# Nanobody substitutions against YybR

The target is the putative HTH-type transcriptional regulator YybR from Actinomycetes.

Target sequence: MTRSRALDPNVCGVTAAIAVIDGKWKTALLWLLESGPRRPGELRRLLPGLTEKVLTQALREMETDGLVHREVHDVLPLKTEYSLTGFGRELSEALAPVSDWGHRRLERLTTAPEGRPAS

Starting nanobody, numbered sequentially along the chain: EVQLVESGGGVVQPGGSLRLSCAASGFTISTSLMYWYRQAAGIERELIATINSFGITKYVDSVKGRFTISRDNSENTMYLQMNSLRAEDTGLYYCARREGGFTPIGYWGQGTLVTVSS

All structures and binding outcomes here are computed, not measured.

1. What does F54Y do in the nanobody's CDR2, where F54 has no reliably modelled contacts? Predicted affinity falls. Neither design can be placed on the target with confidence, so contacts cannot explain the drop. The starting design remains the template, the best design so far, on which mutants are built.

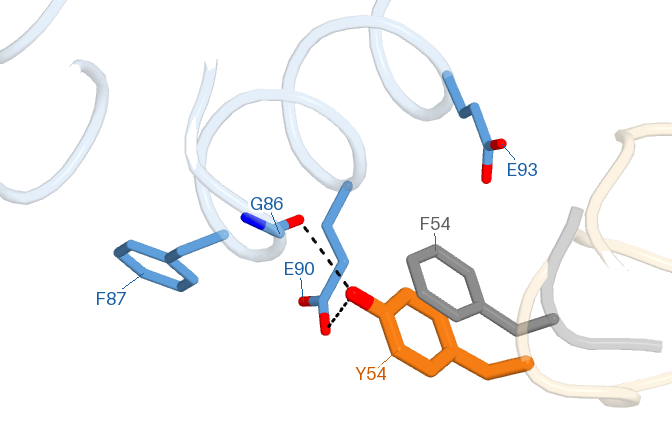
F54Y near target G86, F87, E90 and E93, with the old side chain gray, the new one orange and target residues blue. In every panel, a dashed line is a polar contact in that particular model; the text counts only contacts that most of the models share.

2. What if F54Y comes with N52Y in CDR2 and G100N in CDR3, all at positions without defined contacts? Predicted affinity rises, and this mutant becomes the template. Y52 lies against target E93, Y54 against E90 and E93, and N100 against E34. The rings probably cover the nonpolar stems of the glutamates.

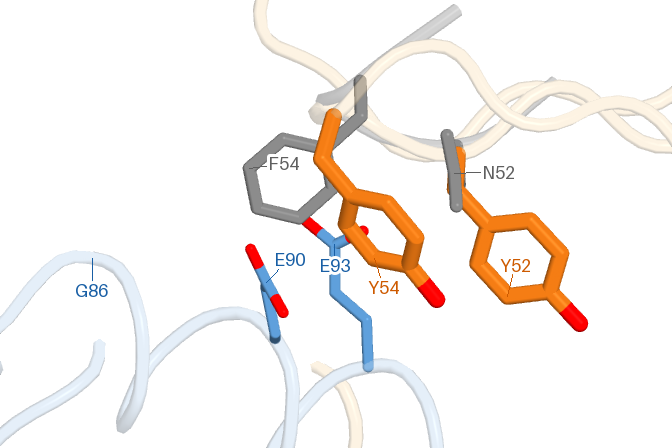
F54Y and N52Y with target G86, E90 and E93.

3. R98 in CDR3 rests on target A96 and forms a salt bridge with D100. How does R98N fare? Predicted affinity falls sharply, and no reliable binding mode remains. Short, neutral asparagine presumably cannot replace arginine's reach and charge.

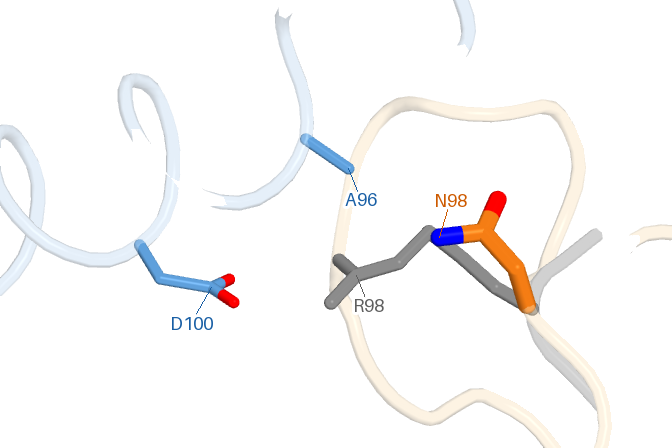
R98N overlaid on the template's pose, with target A96 and D100.

4. S53 in CDR2 hydrogen-bonds to target E93 through both backbone and side chain. What follows from S53Y? There is a large fall in predicted affinity. The mutant's placement is uncertain, but a bulky ring is unlikely to preserve serine's close bonding geometry.

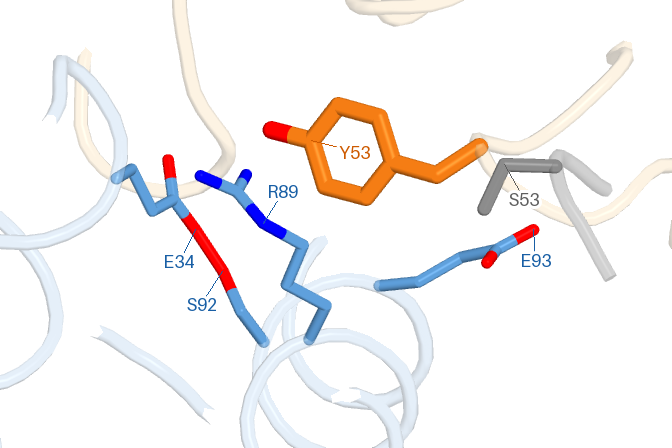
S53Y with target E34, R89, S92 and E93.

5. What happens when S53G and R98P replace the serine bonded to target E93 and the arginine paired with D100? Predicted affinity falls steeply, with no dependable pose. Glycine lacks the hydroxyl, while proline removes the charge and constrains the backbone. Either could be responsible.

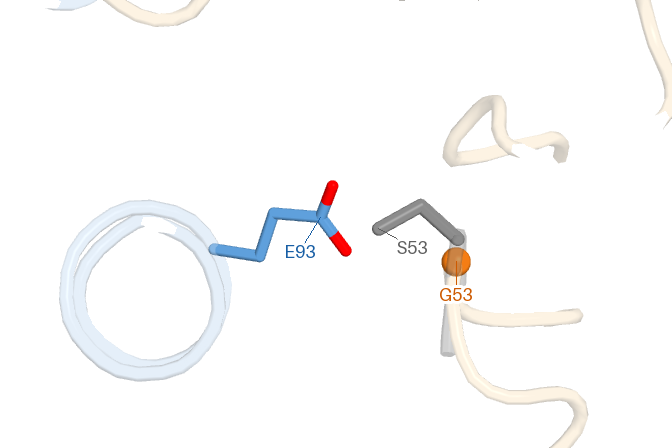
S53G overlaid on the template's pose, with target E93.

6. Nanobody Y54 covers target E90 and E93, while R98 meets A96 and D100. How do Y54K and R98M perform together? Predicted affinity falls a long way, and the interface is unresolved. Lysine might suit the acidic surroundings, but any benefit seems outweighed by losing the ring, the salt bridge or both.

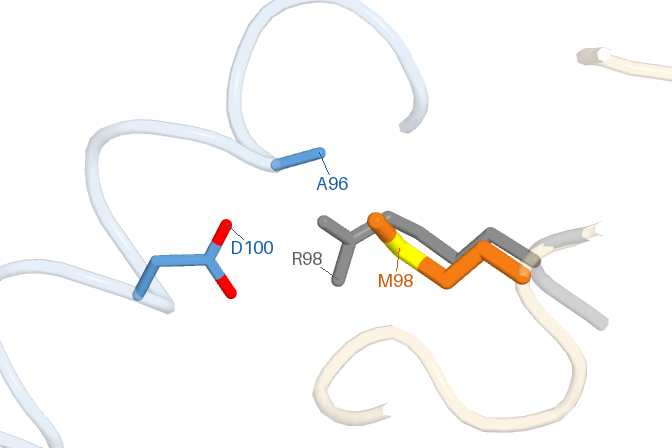
R98M overlaid on the template's pose, with target A96 and D100.

7. N100 in CDR3 leans on target E34. What is the effect of N100G? Predicted affinity is about the same, and the template keeps N100. Glycine only grazes target E34 and S92, but the backbone of nanobody F102 gains a possibly compensating hydrogen bond to E34. Taken with mutant 1, this suggests that mutant 2 owes its gain to N52Y, alone or together with F54Y.

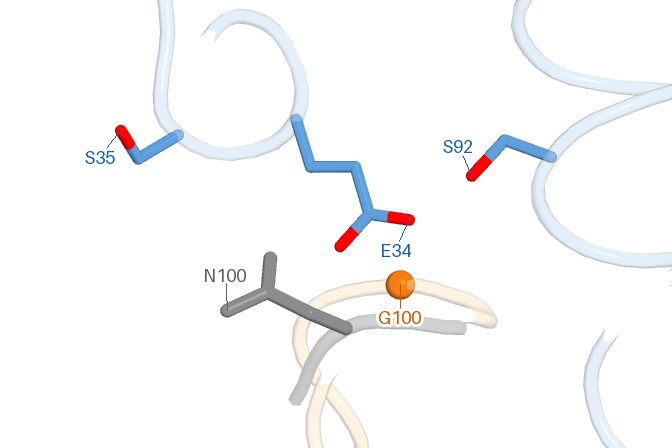
N100G with target E34, S35 and S92.

8. Nanobody Y52 touches target E93, Y54 touches E90 and E93, and R98 pairs with D100. What do Y52I, Y54F and R98G produce? The result is a large fall in predicted affinity and no trustworthy pose. Losing the arginine may be enough, which leaves the CDR2 substitutions hard to judge.

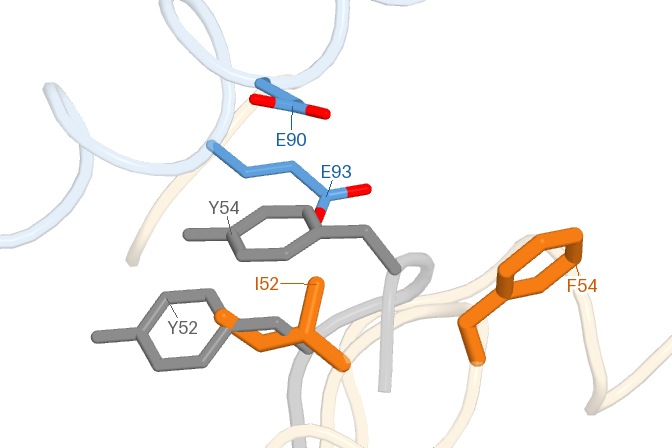
Y54F and Y52I overlaid on the template's pose, with target E90 and E93.

9. What about N100D, at the CDR3 position resting against target E34? Predicted affinity falls, and the mutant cannot be placed reliably. Since both asparagine and glycine are tolerated, repulsion between the new negative charge and E34 is a likely cause.

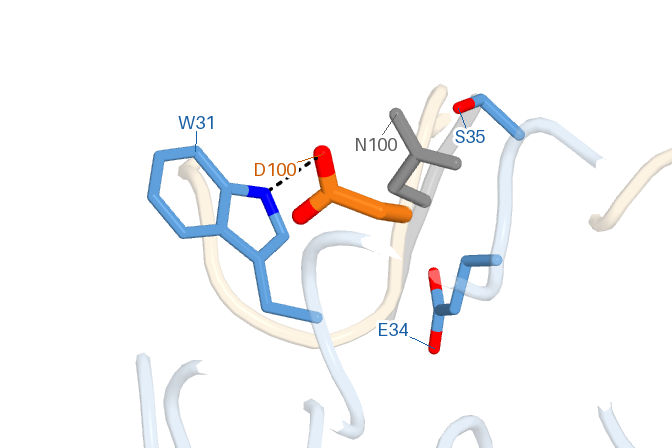
N100D with target W31, E34 and S35.

10. Nanobody Y52 sits on target E93, and the backbone of G101 in CDR3 hydrogen-bonds to E34. How do Y52F and G101A fare? Predicted affinity rises, and both enter the template. F52 still meets E93, suggesting that the hydroxyl is dispensable. A101 keeps the backbone bond and adds contact with E93. Nanobody N100 now touches target W31 and bonds to its backbone, while F102 loses its packing against E34. The added contacts may explain the gain, though neither substitution is tested alone.

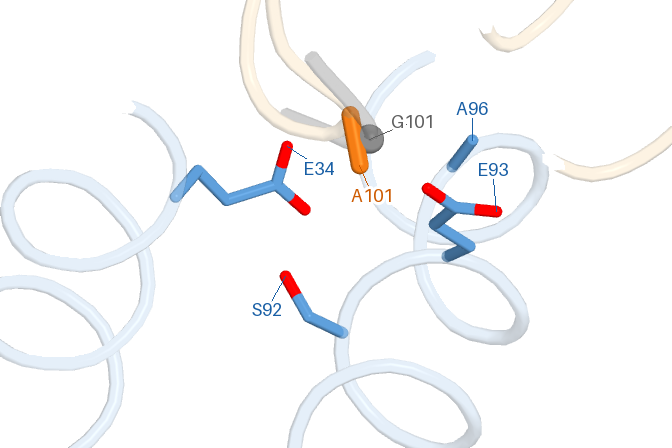
G101A with target E34, S92, E93 and A96.

11. Nanobody A101 touches target E93 and makes a backbone hydrogen bond to E34. What does A101S do? Predicted affinity rises sharply, making this the template. Serine gives up the E93 packing but keeps the backbone bond and adds a side-chain bond to E34. Neighbouring N100 also switches from packing against E34 to hydrogen-bonding with it. A small hydroxyl donor appears to complete a polar network around this carboxylate.

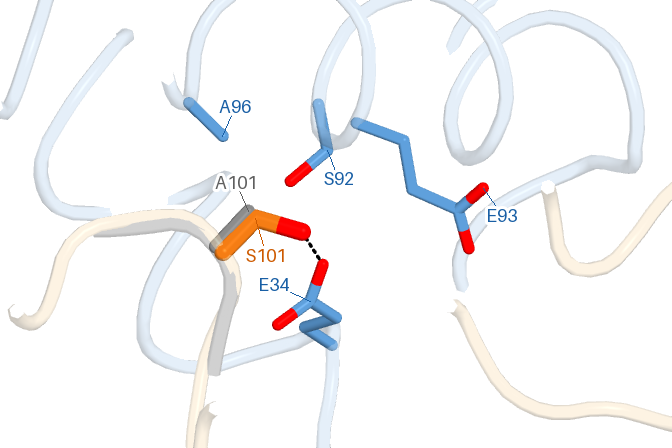
A101S with target E34, S92, E93 and A96.

12. Y35 in CDR1 brushes target A96, while in CDR3 R98 pairs with target D100 and P104 lies against H103. What comes of Y35L, R98S and P104V? Predicted affinity falls heavily, leaving no credible pose. The missing salt bridge is the leading suspect, although the other substitutions may contribute.

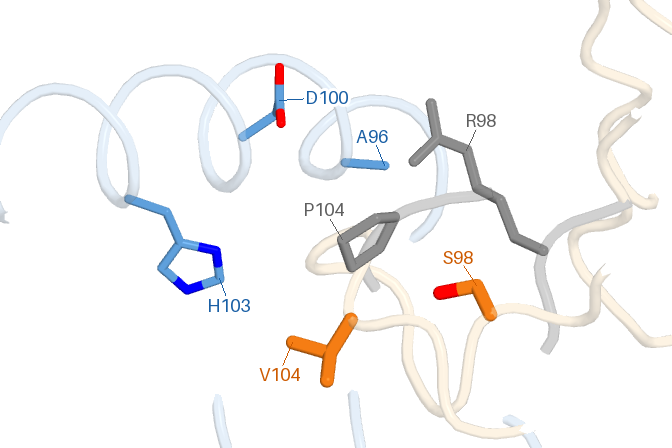
R98S and P104V with target A96, D100 and H103.

13. L33 in CDR1 contacts target E93, and nanobody R98 contacts A96 and D100. What if L33R and R98L exchange their side chains? Predicted affinity falls far below the template's. The binding mode is uncertain, but an arginine at position 33 apparently cannot stand in for the one facing D100.

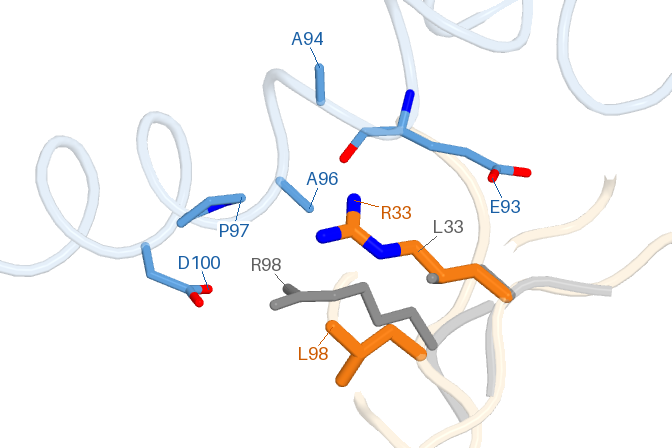
L33R and R98L overlaid on the template's pose, with target E93, A96 and D100.

14. F102 in CDR3 nestles among target T27, L30, W31, S92 and L95, its backbone bonding to S99 and H103. Nanobody T103 skims W31, S99 and H103, and R98 pairs with D100. How do R98L, F102Y and T103L perform? Predicted affinity falls steeply, with no settled pose. A tyrosine hydroxyl could fit poorly in the largely nonpolar site, but the loss of R98 obscures its effect.

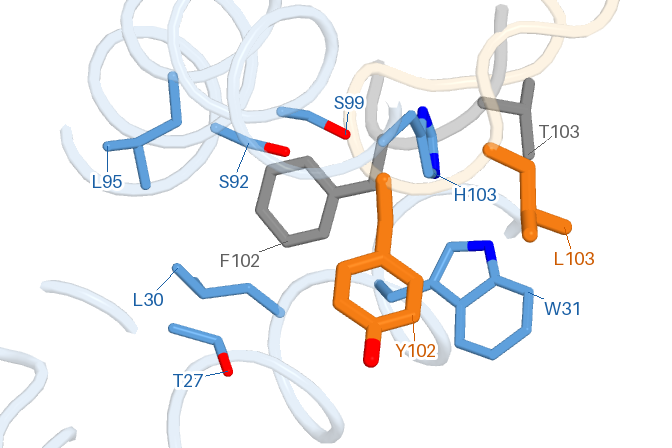
F102Y and T103L overlaid on the template's pose, with target T27, L30, W31, L95 and H103.

15. What do R98A and P104T do, replacing the nanobody's partners for target A96, D100 and H103? They bring a large fall in predicted affinity and an undefined interface. Alanine cannot form the salt bridge, and removing proline may also loosen CDR3.

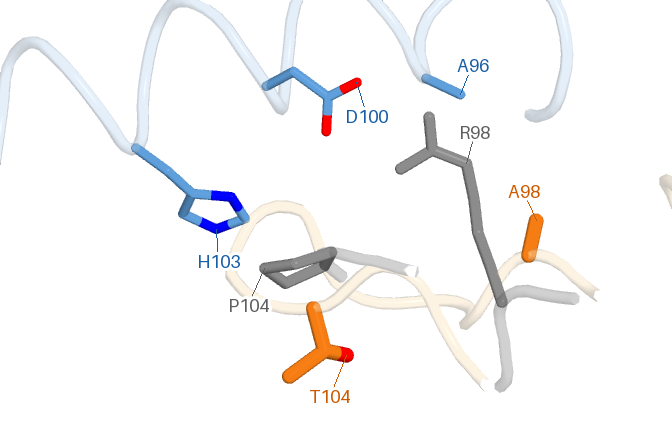
P104T and R98A overlaid on the template's pose, with target A96, D100 and H103.

16. How does S53D fare at the CDR2 serine that hydrogen-bonds to target E93? Predicted affinity falls sharply, and no convincing pose emerges. Aspartate probably sets one negative charge against another where serine offers a donor.

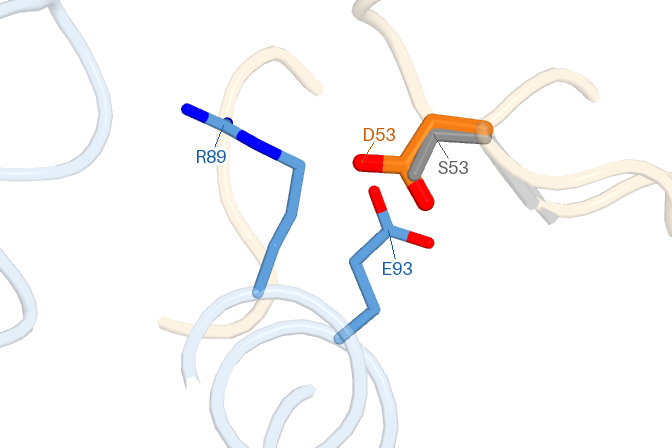
S53D overlaid on the template's pose, with target R89 and E93.

17. L33 in CDR1 rests against target E93. What is the effect of L33F? Predicted affinity falls greatly. There are no reliable contacts to inspect, but because both side chains are hydrophobic, the ring's size or shape is the likely problem.

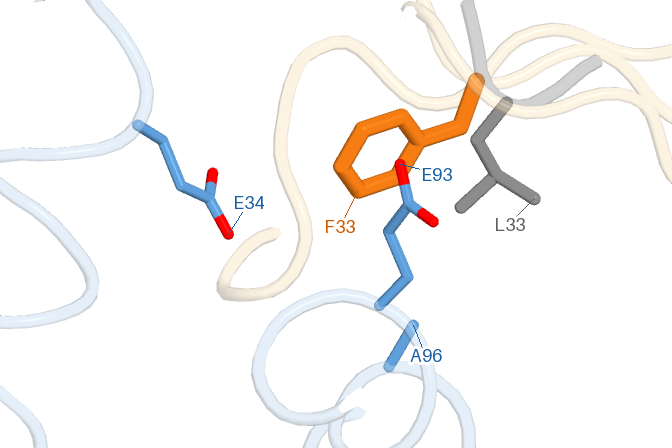
L33F with target E34, E93 and A96.

18. Nanobody Y54 lies across target E90 and E93, while T103 lightly touches W31, S99 and H103. What follows from Y54F and T103I? Predicted affinity falls. F54 keeps the same partners, and I103 brushes only W31 and S99. Nanobody S101 gains contact with target A96 and a bond to the S92 backbone. However, N100 loses its W31 packing and E34 bond, and F102 loses T27. These CDR3 losses may explain the drop, which cannot be assigned to either substitution alone.

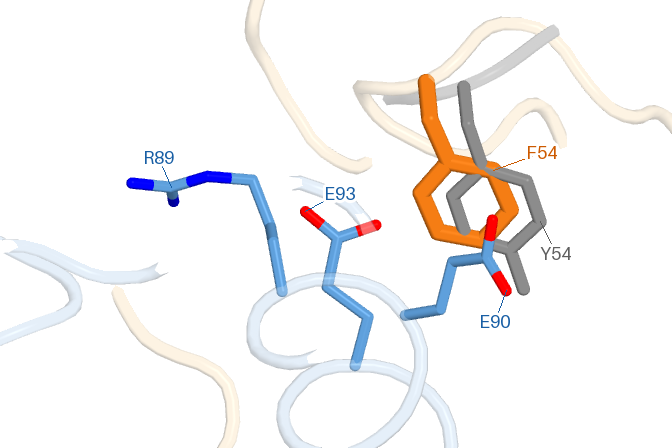
Y54F with target R89, E90 and E93.

The best design is mutant 11, with predicted affinity far above the starting nanobody's and a confidently modelled interface. Relative to the start, it carries N52F, F54Y, G100N and G101S.

Final sequence: EVQLVESGGGVVQPGGSLRLSCAASGFTISTSLMYWYRQAAGIERELIATIFSYGITKYVDSVKGRFTISRDNSENTMYLQMNSLRAEDTGLYYCARRENSFTPIGYWGQGTLVTVSS

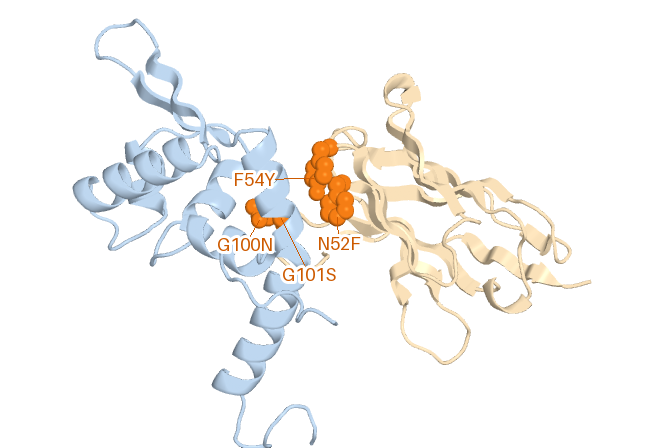
The final complex, with the target pale blue, the nanobody pale orange and side chains that differ from the start as orange spheres.

On this acidic, helical surface, the predictions favor a nanobody that surrounds target E90 and E93 with leucine at 33, aromatic rings at 52 and 54, and a small hydrogen-bond donor, serine, at 53. In CDR3 they favor arginine at 98 for target D100, and neutral donors, N100 and especially S101, for target E34. Nanobody F102 fills the site around target L30, W31 and L95, and P104 meets H103, although neither is varied alone.

The predictions argue against acidic residues at nanobody positions 53 and 100, bulky rings at 33 and 53, and replacing R98, since every mutant lacking it has far lower predicted affinity.